# Substitutions in a minibinder against a Pseudoalteromonas histidine phosphatase family protein

An isoleucine on a surface helix lies in the middle of the site examined here, on a histidine phosphatase family protein from Pseudoalteromonas. The binder is a helical miniprotein of 67 residues. All structures and binding changes described are computational predictions, not experimental observations.

Target sequence: MMMEILYVRHGETSYSRKNLFMGRKNLPILMQKKDEFLATIKAVINFSPEIVICSPLLRAKQSLEVLNVDIKPVFTSLLLERDFGNYESMPKTPYNRQSLEKDPSVESLESIHLRVKKFIYLLQKKPSPTLVVGHSGFYKILKTYALNKDSVKNEILPAGFSKLAF

Starting binder sequence: VSDEDADRMLRLLARLRERAGVPPRRSALGQLRSRRAFRRAAAREVRPLVDVMTDADVREFVAILEA

This is the structural model for those sequences.
Amino acid sequence: MMMEILYVRHGETSYSRKNLFMGRKNLPILMQKKDEFLATIKAVINFSPEIVICSPLLRAKQSLEVLNVDIKPVFTSLLLERDFGNYESMPKTPYNRQSLEKDPSVESLESIHLRVKKFIYLLQKKPSPTLVVGHSGFYKILKTYALNKDSVKNEILPAGFSKLAF
Amino acid sequence: VSDEDADRMLRLLARLRERAGVPPRRSALGQLRSRRAFRRAAAREVRPLVDVMTDADVREFVAILEA
């Protein structure tokens, strides 16, 4: 049975504006920018989720609070952002994006693929419309497994969303 | 849920329905006392109207639910 999620990227943080790798750093969202969620709030209402799953990082939790959804969330470490190790707080330059893949402190692509596969398996056990609040790095890998991958966004802006089918 | 909050939501929904060109609709929102039931019913009633909501309408919708 096909199942759909509405994947929401957390709101803008201080690192978003500076284009820095966040990784596991527990940054808050910029609360003065809550209006960036207005279109996503409409999308969530239209989607009518039955289940909410959220990354345990503060910026994801705060983003979920802004969405104002009346469903008790399930938190899972499967949704954590990629651990960028020594590249945390570093600029997202082409050089750094290439070099981080060789750094053993950075979570391997294989590890993210495994977490993504485990997450999809959990989704498919209960094929209900699911709101997911997470991160751009996780989304980058997650979308490659979607049935509708050819029509989904390559990237999601802060507070933005993408609908994925599995 | 206060009578004032229910009245604000009913007025918002009426304004949105007029903008969308759909007929007035009876609503149970004024009779709901549970905040959880009120929030769920409000989301259900506004869902077909999201395409005509401005940013100000979305802010008002959320503000009513947070009150």

In the starting complex, binder V46, R47 and V50 of helix 2 and F61 of helix 3 surround target I45. Binder helix 3 also covers target L38, I41 and K42, while binder R36, R39 and R40 pair with D70 in a target loop. Each mutant carries substitutions in the binder and is compared with the baseline, the best design up to that point.

## 1. R36N and R47M

R36N with R47M is predicted to impair binding severely. In the baseline's helix 2, R36 forms a salt bridge with target D70, while R47 lies against target I45, N46 and S48 and hydrogen bonds to S48. The mutant cannot be placed reliably on the target. Losing these polar interactions is a plausible cause, although the two effects cannot be separated.

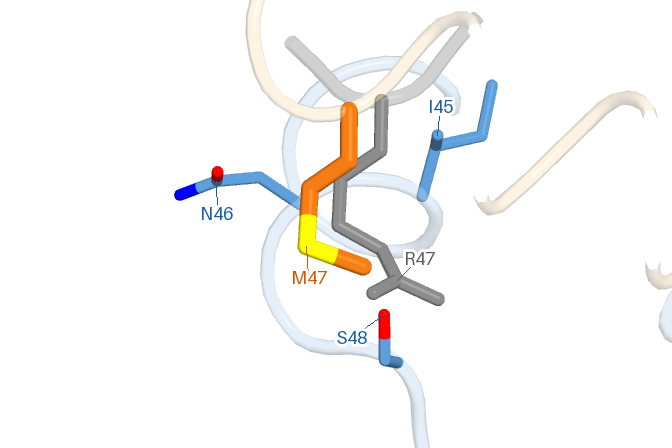
R47M is shown with the old side chain in gray, the new one in orange, and target I45, N46 and S48 in blue. In every panel, a dashed line is a polar contact in that particular model; the text counts only contacts that most of the models share.

## 2. R40Y and R47S

The mutant carrying R40Y and R47S, both in helix 2, underperforms in silico. Tyrosine gives up the salt bridge to target D70 and finds no lasting replacement. Serine still touches target I45 and hydrogen bonds to its backbone, but no longer reaches N46 or S48. Either loss could explain the decline, and the starting design remains the baseline.

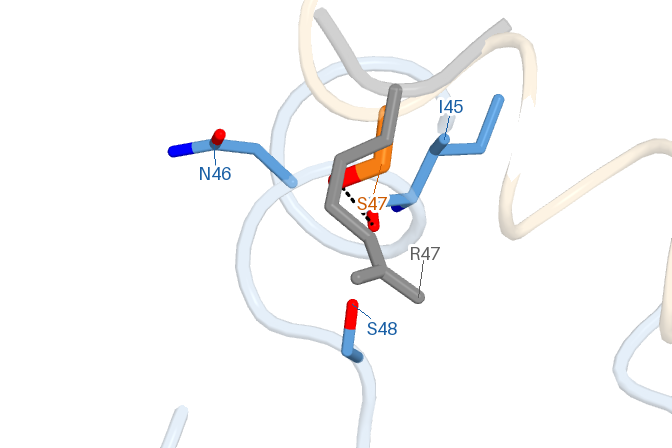
R47S is shown beside target I45, N46 and S48.

## 3. R39T and A43W

The calculation disfavors R39T with A43W in helix 2. Threonine rests against target D70 without the arginine's salt bridge or its hydrogen bond to target N68. Where alanine only grazes target I45, tryptophan contacts V44, I45, N68 and V69 and hydrogen bonds to the N68 backbone. Elsewhere, binder V50 meets target K42 and binder E66 pairs with target K34, while binder R47 leaves target N46. The added contacts apparently fail to offset the losses or the cost of accommodating a bulky ring.

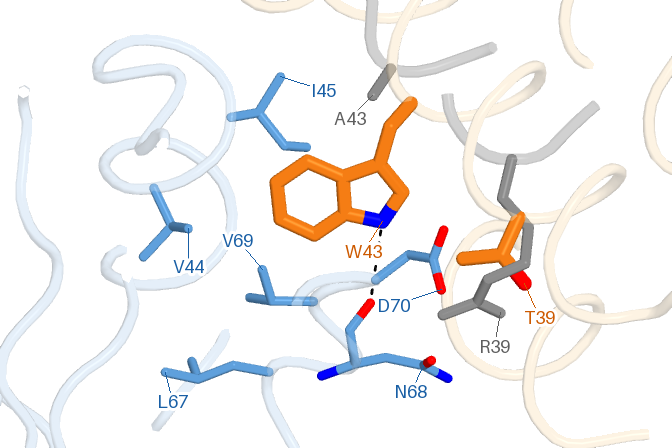
A43W and R39T appear with target V44, I45, N68, V69 and D70.

## 4. E18R and E66R

E18R with E66R is predicted to improve binding, and both substitutions enter the baseline. In helix 3, E66 only brushes target N68, whereas R66 hydrogen bonds to the backbone of target E65, despite lying near the positive charge of target K34. Binder R39 also settles against target D70. Position 18, in helix 1, has no persistent target contact in either form. The new hydrogen bond may supply the gain, but the more positive overall charge could also contribute.

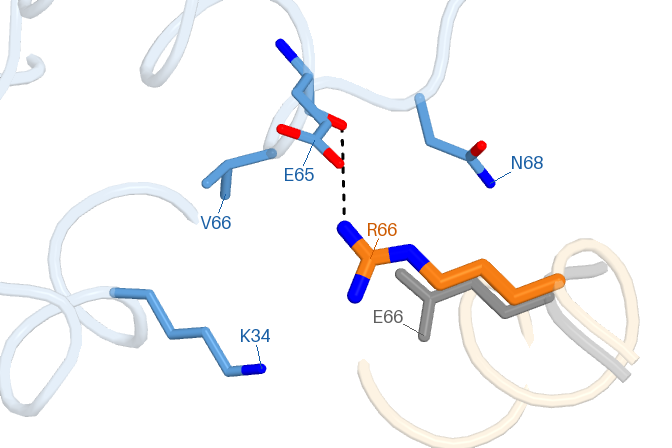
E66R is shown among target K34, E65, V66 and N68.

## 5. R39V and R47E

The helix 2 pair R39V and R47E is far inferior by the score. Valine scarcely reaches target D70, losing the salt bridge there and the hydrogen bond to target N68. Glutamate keeps contact with target I45 but loses N46 and the hydrogen bond to S48. A shorter, negative side chain at position 47 probably substitutes poorly for arginine's long reach and hydrogen bond donors.

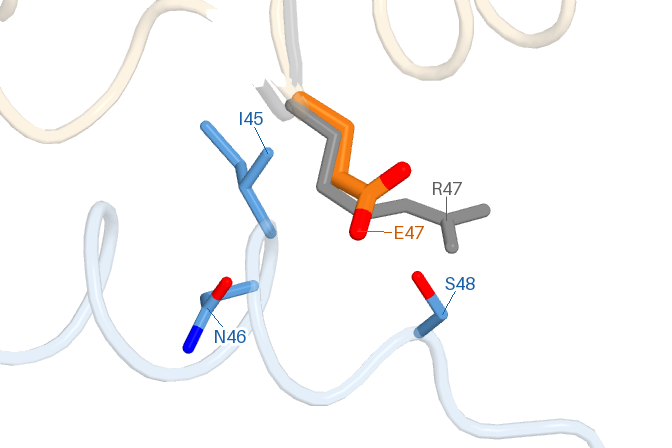
R47E is drawn with target I45, N46 and S48.

## 6. R39A

R39A alone leaves predicted binding essentially unchanged and is not carried forward. Alanine still touches target D70, but the arginine's salt bridge and its hydrogen bond to target N68 disappear, as does the bridge from binder R36 to D70. These interactions therefore seem dispensable here. This suggests that the partner substitutions matter more in mutants 3 and 5, although branched threonine and valine also suit a helix less well than alanine.

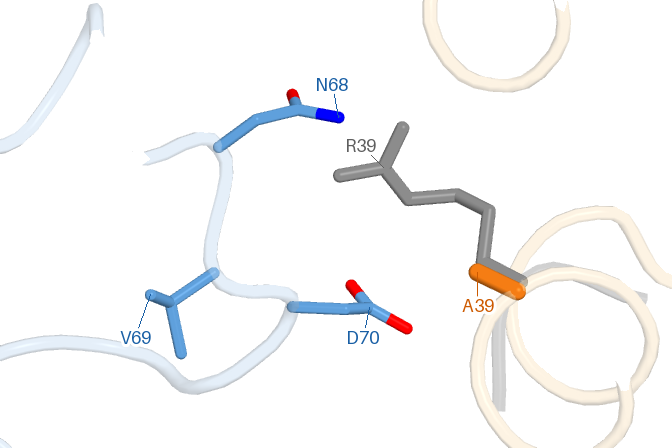
R39A appears beside target N68, V69 and D70.

## 7. D55E and L65K

D55E with L65K, both in helix 3, is about level with the baseline by the score, and neither is retained. Glutamate lies against target L38 just as aspartate does. Lysine turns a marginal contact with target N68 into packing and a hydrogen bond to its backbone. Binder V50 gains contact with target K42, while binder R36 loses its bridge to target D70. These changes may be individually small or may cancel.

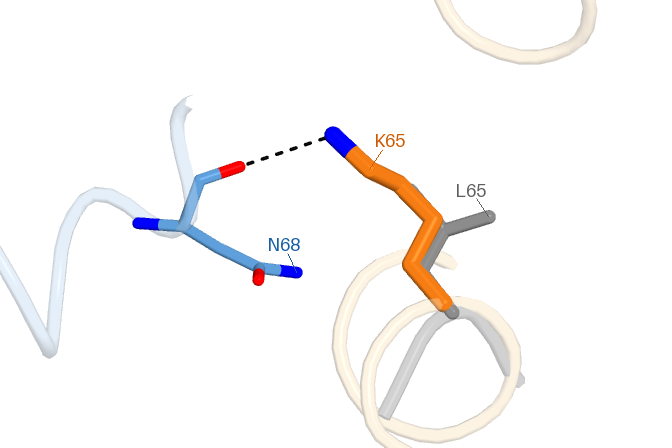
L65K is shown with target N68.

## 8. M53F and R59L

M53F with R59L is strongly disfavored by the calculation. In the baseline, loop residue M53 hydrogen bonds through its backbone to target K42, and R59 in helix 3 pairs with target D35 while lying against L38. No dependable arrangement emerges for the mutant complex. Leucine cannot form the salt bridge, and a rigid phenyl ring might disturb the loop, so either could be responsible.

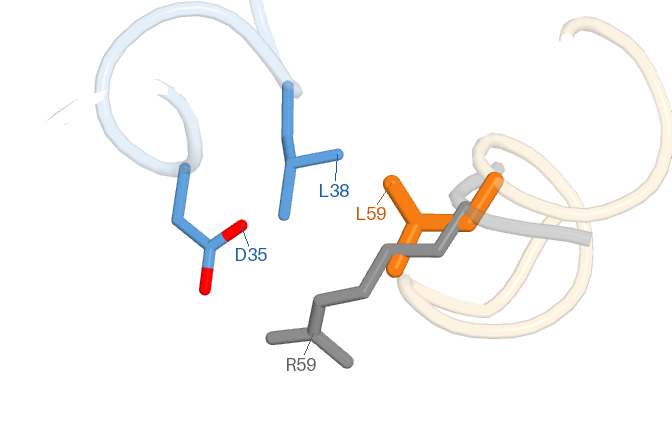
R59L is drawn beside target D35 and L38.

## 9. V46L and R47Y

Together, V46L and R47Y underperform by a wide margin in silico. Both original helix 2 residues touch target I45, and R47 also contacts target N46 and hydrogen bonds to S48. The mutant's position on the target is uncertain, so its contacts cannot be read. A larger aliphatic side chain beside an aromatic ring may fit poorly around target I45.

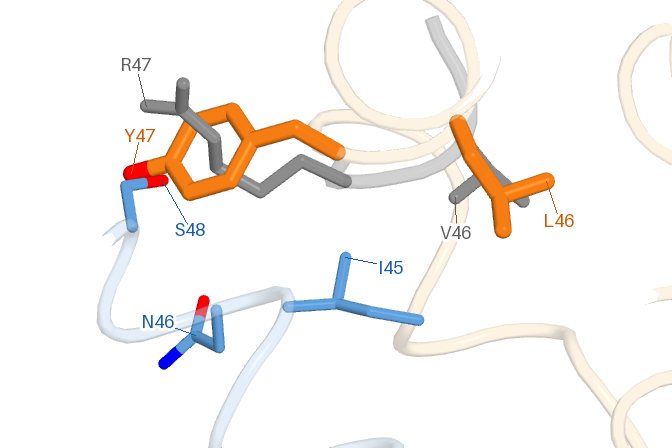
R47Y and V46L appear with target I45, N46 and S48.

## 10. A43P

A43P is superior by the score and joins the baseline. Proline, like alanine, only grazes target I45 from helix 2. Binder R36 and R39 lose their salt bridges to target D70, and binder V46 loses contact with I45, so the contacts do not explain the gain. Proline restricts the backbone and might favor a useful bend in the helix, but this is conjecture.

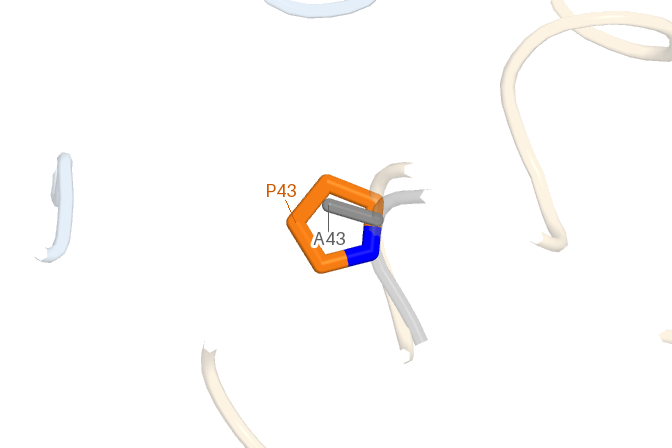
A43P is shown with no target residue near enough to draw.

## 11. R39K and V50P

A large impairment of binding is predicted for R39K with V50P. In the current baseline, R39 rests against target D70 and V50 against target I45, whereas the mutant has no well-defined placement. Because lysine preserves the charge and alanine is tolerated at position 39, V50P is the likelier cause. Proline here may distort helix 2 where it meets the target's hydrophobic patch.

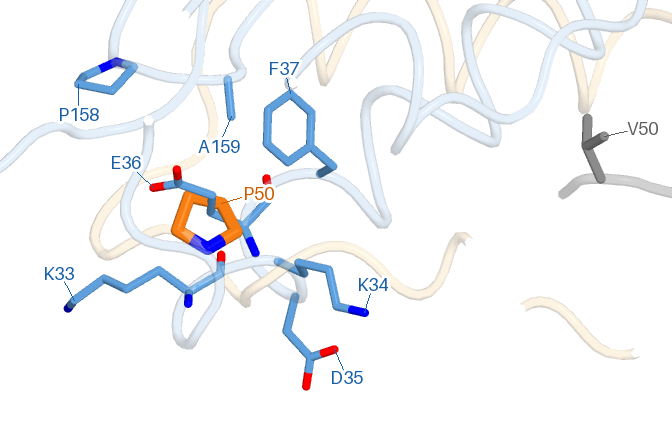
V50P is shown with the mutant superposed on the earlier design's pose, alongside target K33 to F37, P158 and A159.

## 12. R40T and R59N

R40T with R59N is inferior by the score. At position 40 in helix 2, contact with target D70 becomes marginal. In helix 3, asparagine keeps the contact with target L38 but loses the salt bridge to D35. Binder V62 gains contact with target N68, apparently too little to make up for removing positive side chains near the target's aspartates.

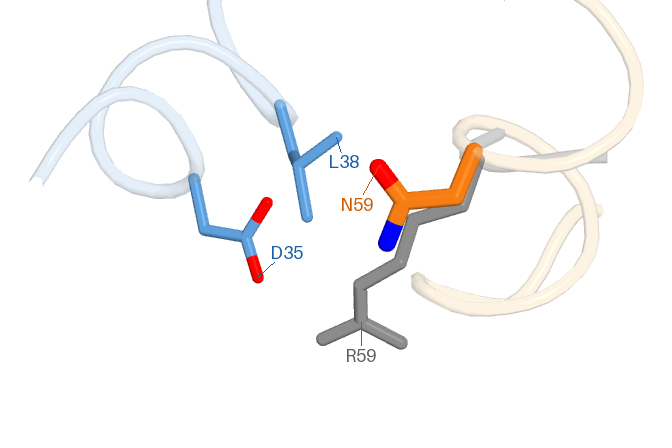
R59N appears next to target D35 and L38.

## 13. R47N and R59Y

The calculation heavily disfavors R47N combined with R59Y. Baseline R47 lies along target I45 and N46 and hydrogen bonds to the N46 backbone and to S48, while R59 engages target D35 and L38. The mutant yields no trustworthy complex. Replacing both arginines plausibly removes polar anchors at opposite ends of the target helix.

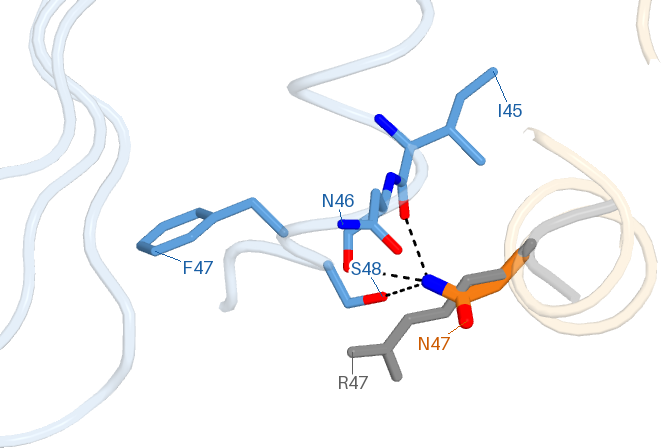
R47N is drawn with target I45, N46, F47 and S48.

## 14. Q31R

Q31R makes no appreciable difference in silico and is not kept. Neither side chain holds a contact with the target from this binder loop. Binder R39 regains its salt bridge to target D70 and binder V62 meets target N68, without evident benefit. Added positive charge alone thus seems insufficient, at least at this position.

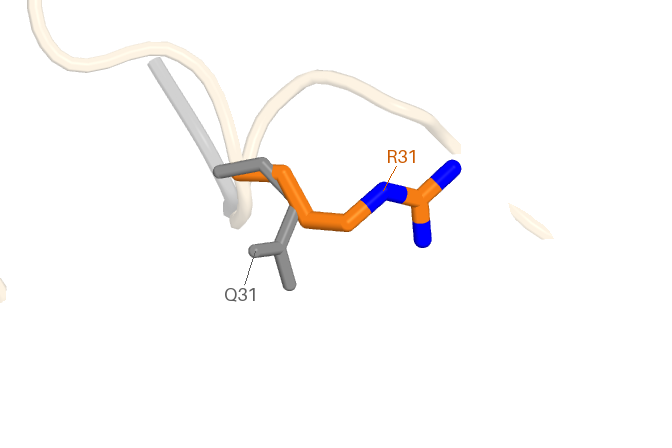
Q31R is shown without target residues, none being close enough to draw.

## 15. V58L and V62A

V58L with V62A in helix 3 is predicted to impair binding greatly. Both valines contact target I41, and neither replacement does: leucine retains target L38 and K42, while alanine merely skims target N68. Binder R40 also loses contact with target D70, and the hydrogen bonds from binder M53 to target K42 and binder R66 to target E65 disappear. The spread of losses suggests that a close hydrophobic fit over I41 helps seat the whole binder.

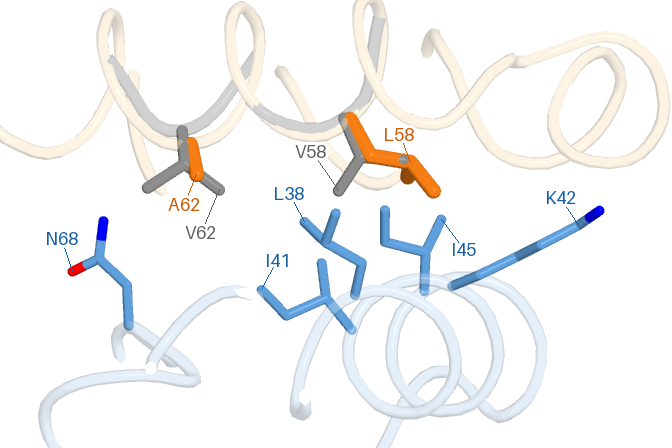
V58L and V62A appear with target L38, I41, K42, I45 and N68.

## 16. D5T and A6V

D5T with A6V is favored by the calculation, and this mutant becomes the baseline. Both positions lie in helix 1 and lack stable target contacts before and after, so the interface offers no explanation. An indirect effect on the binder's fold or net charge is possible.

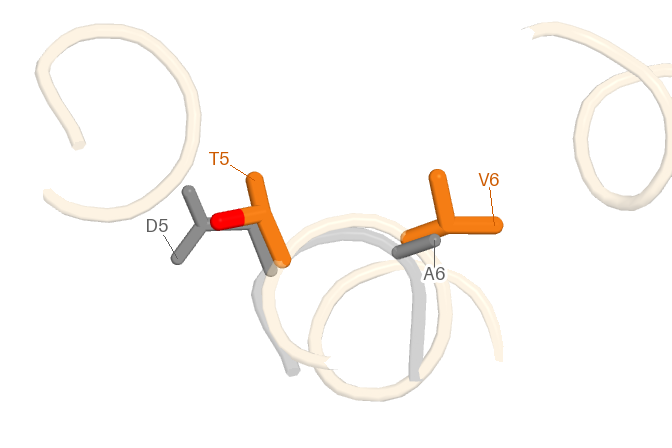
D5T and A6V are shown with no target residue within drawing range.

## 17. R40E and F61R

The mutant with R40E and F61R underperforms sharply in silico and is not adopted. Baseline R40 in helix 2 forms a salt bridge with target D70, and F61 in helix 3 covers target I45. The mutant's binding geometry is unresolved. In the baseline arrangement, glutamate would face a like charge and arginine would bring a charge onto a hydrophobic surface, and either mismatch could account for the result.

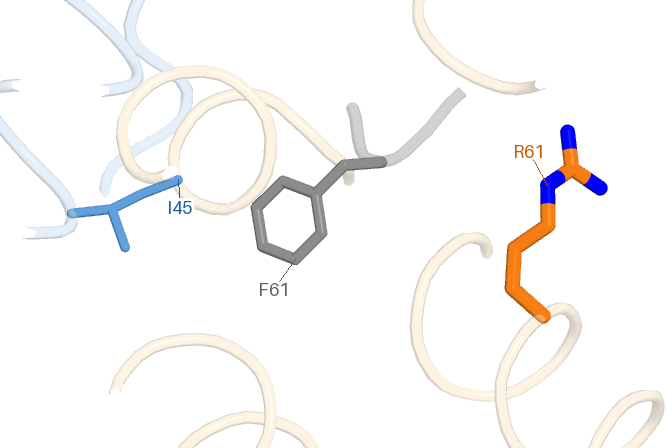
F61R is shown with target I45, the mutant being overlaid on the earlier design's pose.

## The final design and what the target favors

The best design is mutant 16, which carries D5T, A6V, E18R, A43P and E66R. It is far superior to the starting design by the score, and its interface is predicted with confidence.

Final binder sequence: VSDETVDRMLRLLARLRRRAGVPPRRSALGQLRSRRAFRRAAPREVRPLVDVMTDADVREFVAILRA

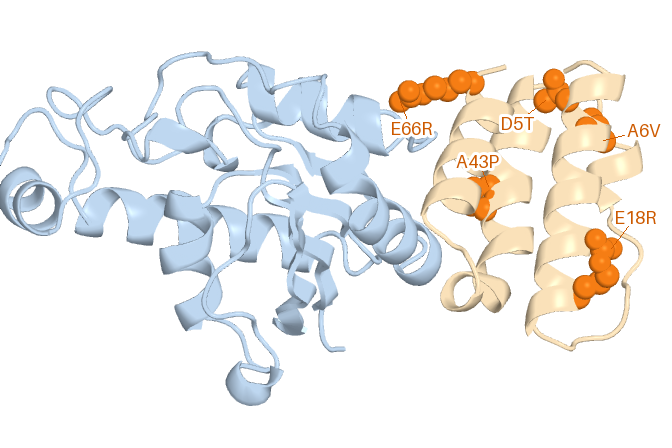
The whole final complex is shown with the target in pale blue, the binder in pale orange, and side chains that differ from the start as orange spheres.

The predictions favor a closely fitted hydrophobic center, with binder V46, V50 and F61 around target I45, and compact valines at binder positions 58 and 62 over target I41. Polar contacts border it: binder R47 reaches target N46 and S48, binder R59 pairs with target D35, binder R40 pairs with target D70, and the binder M53 backbone bonds to target K42. Every mutant replacing R40, R47 or R59 is disfavored, although each also carries a second substitution. Binder position 39, by contrast, tolerates alanine.

The predicted gains arise around this center, from proline at binder position 43, the paired substitutions in helix 1, and the arginine pair that brings R66 to the target E65 backbone. Extra contacts alone are no guarantee of a gain. The calculations favor keeping long, positive side chains at binder positions 40, 47 and 59, and avoiding acidic residues at 40 and 47, proline at 50, charge at 61, and joint resizing of the valines over target I41.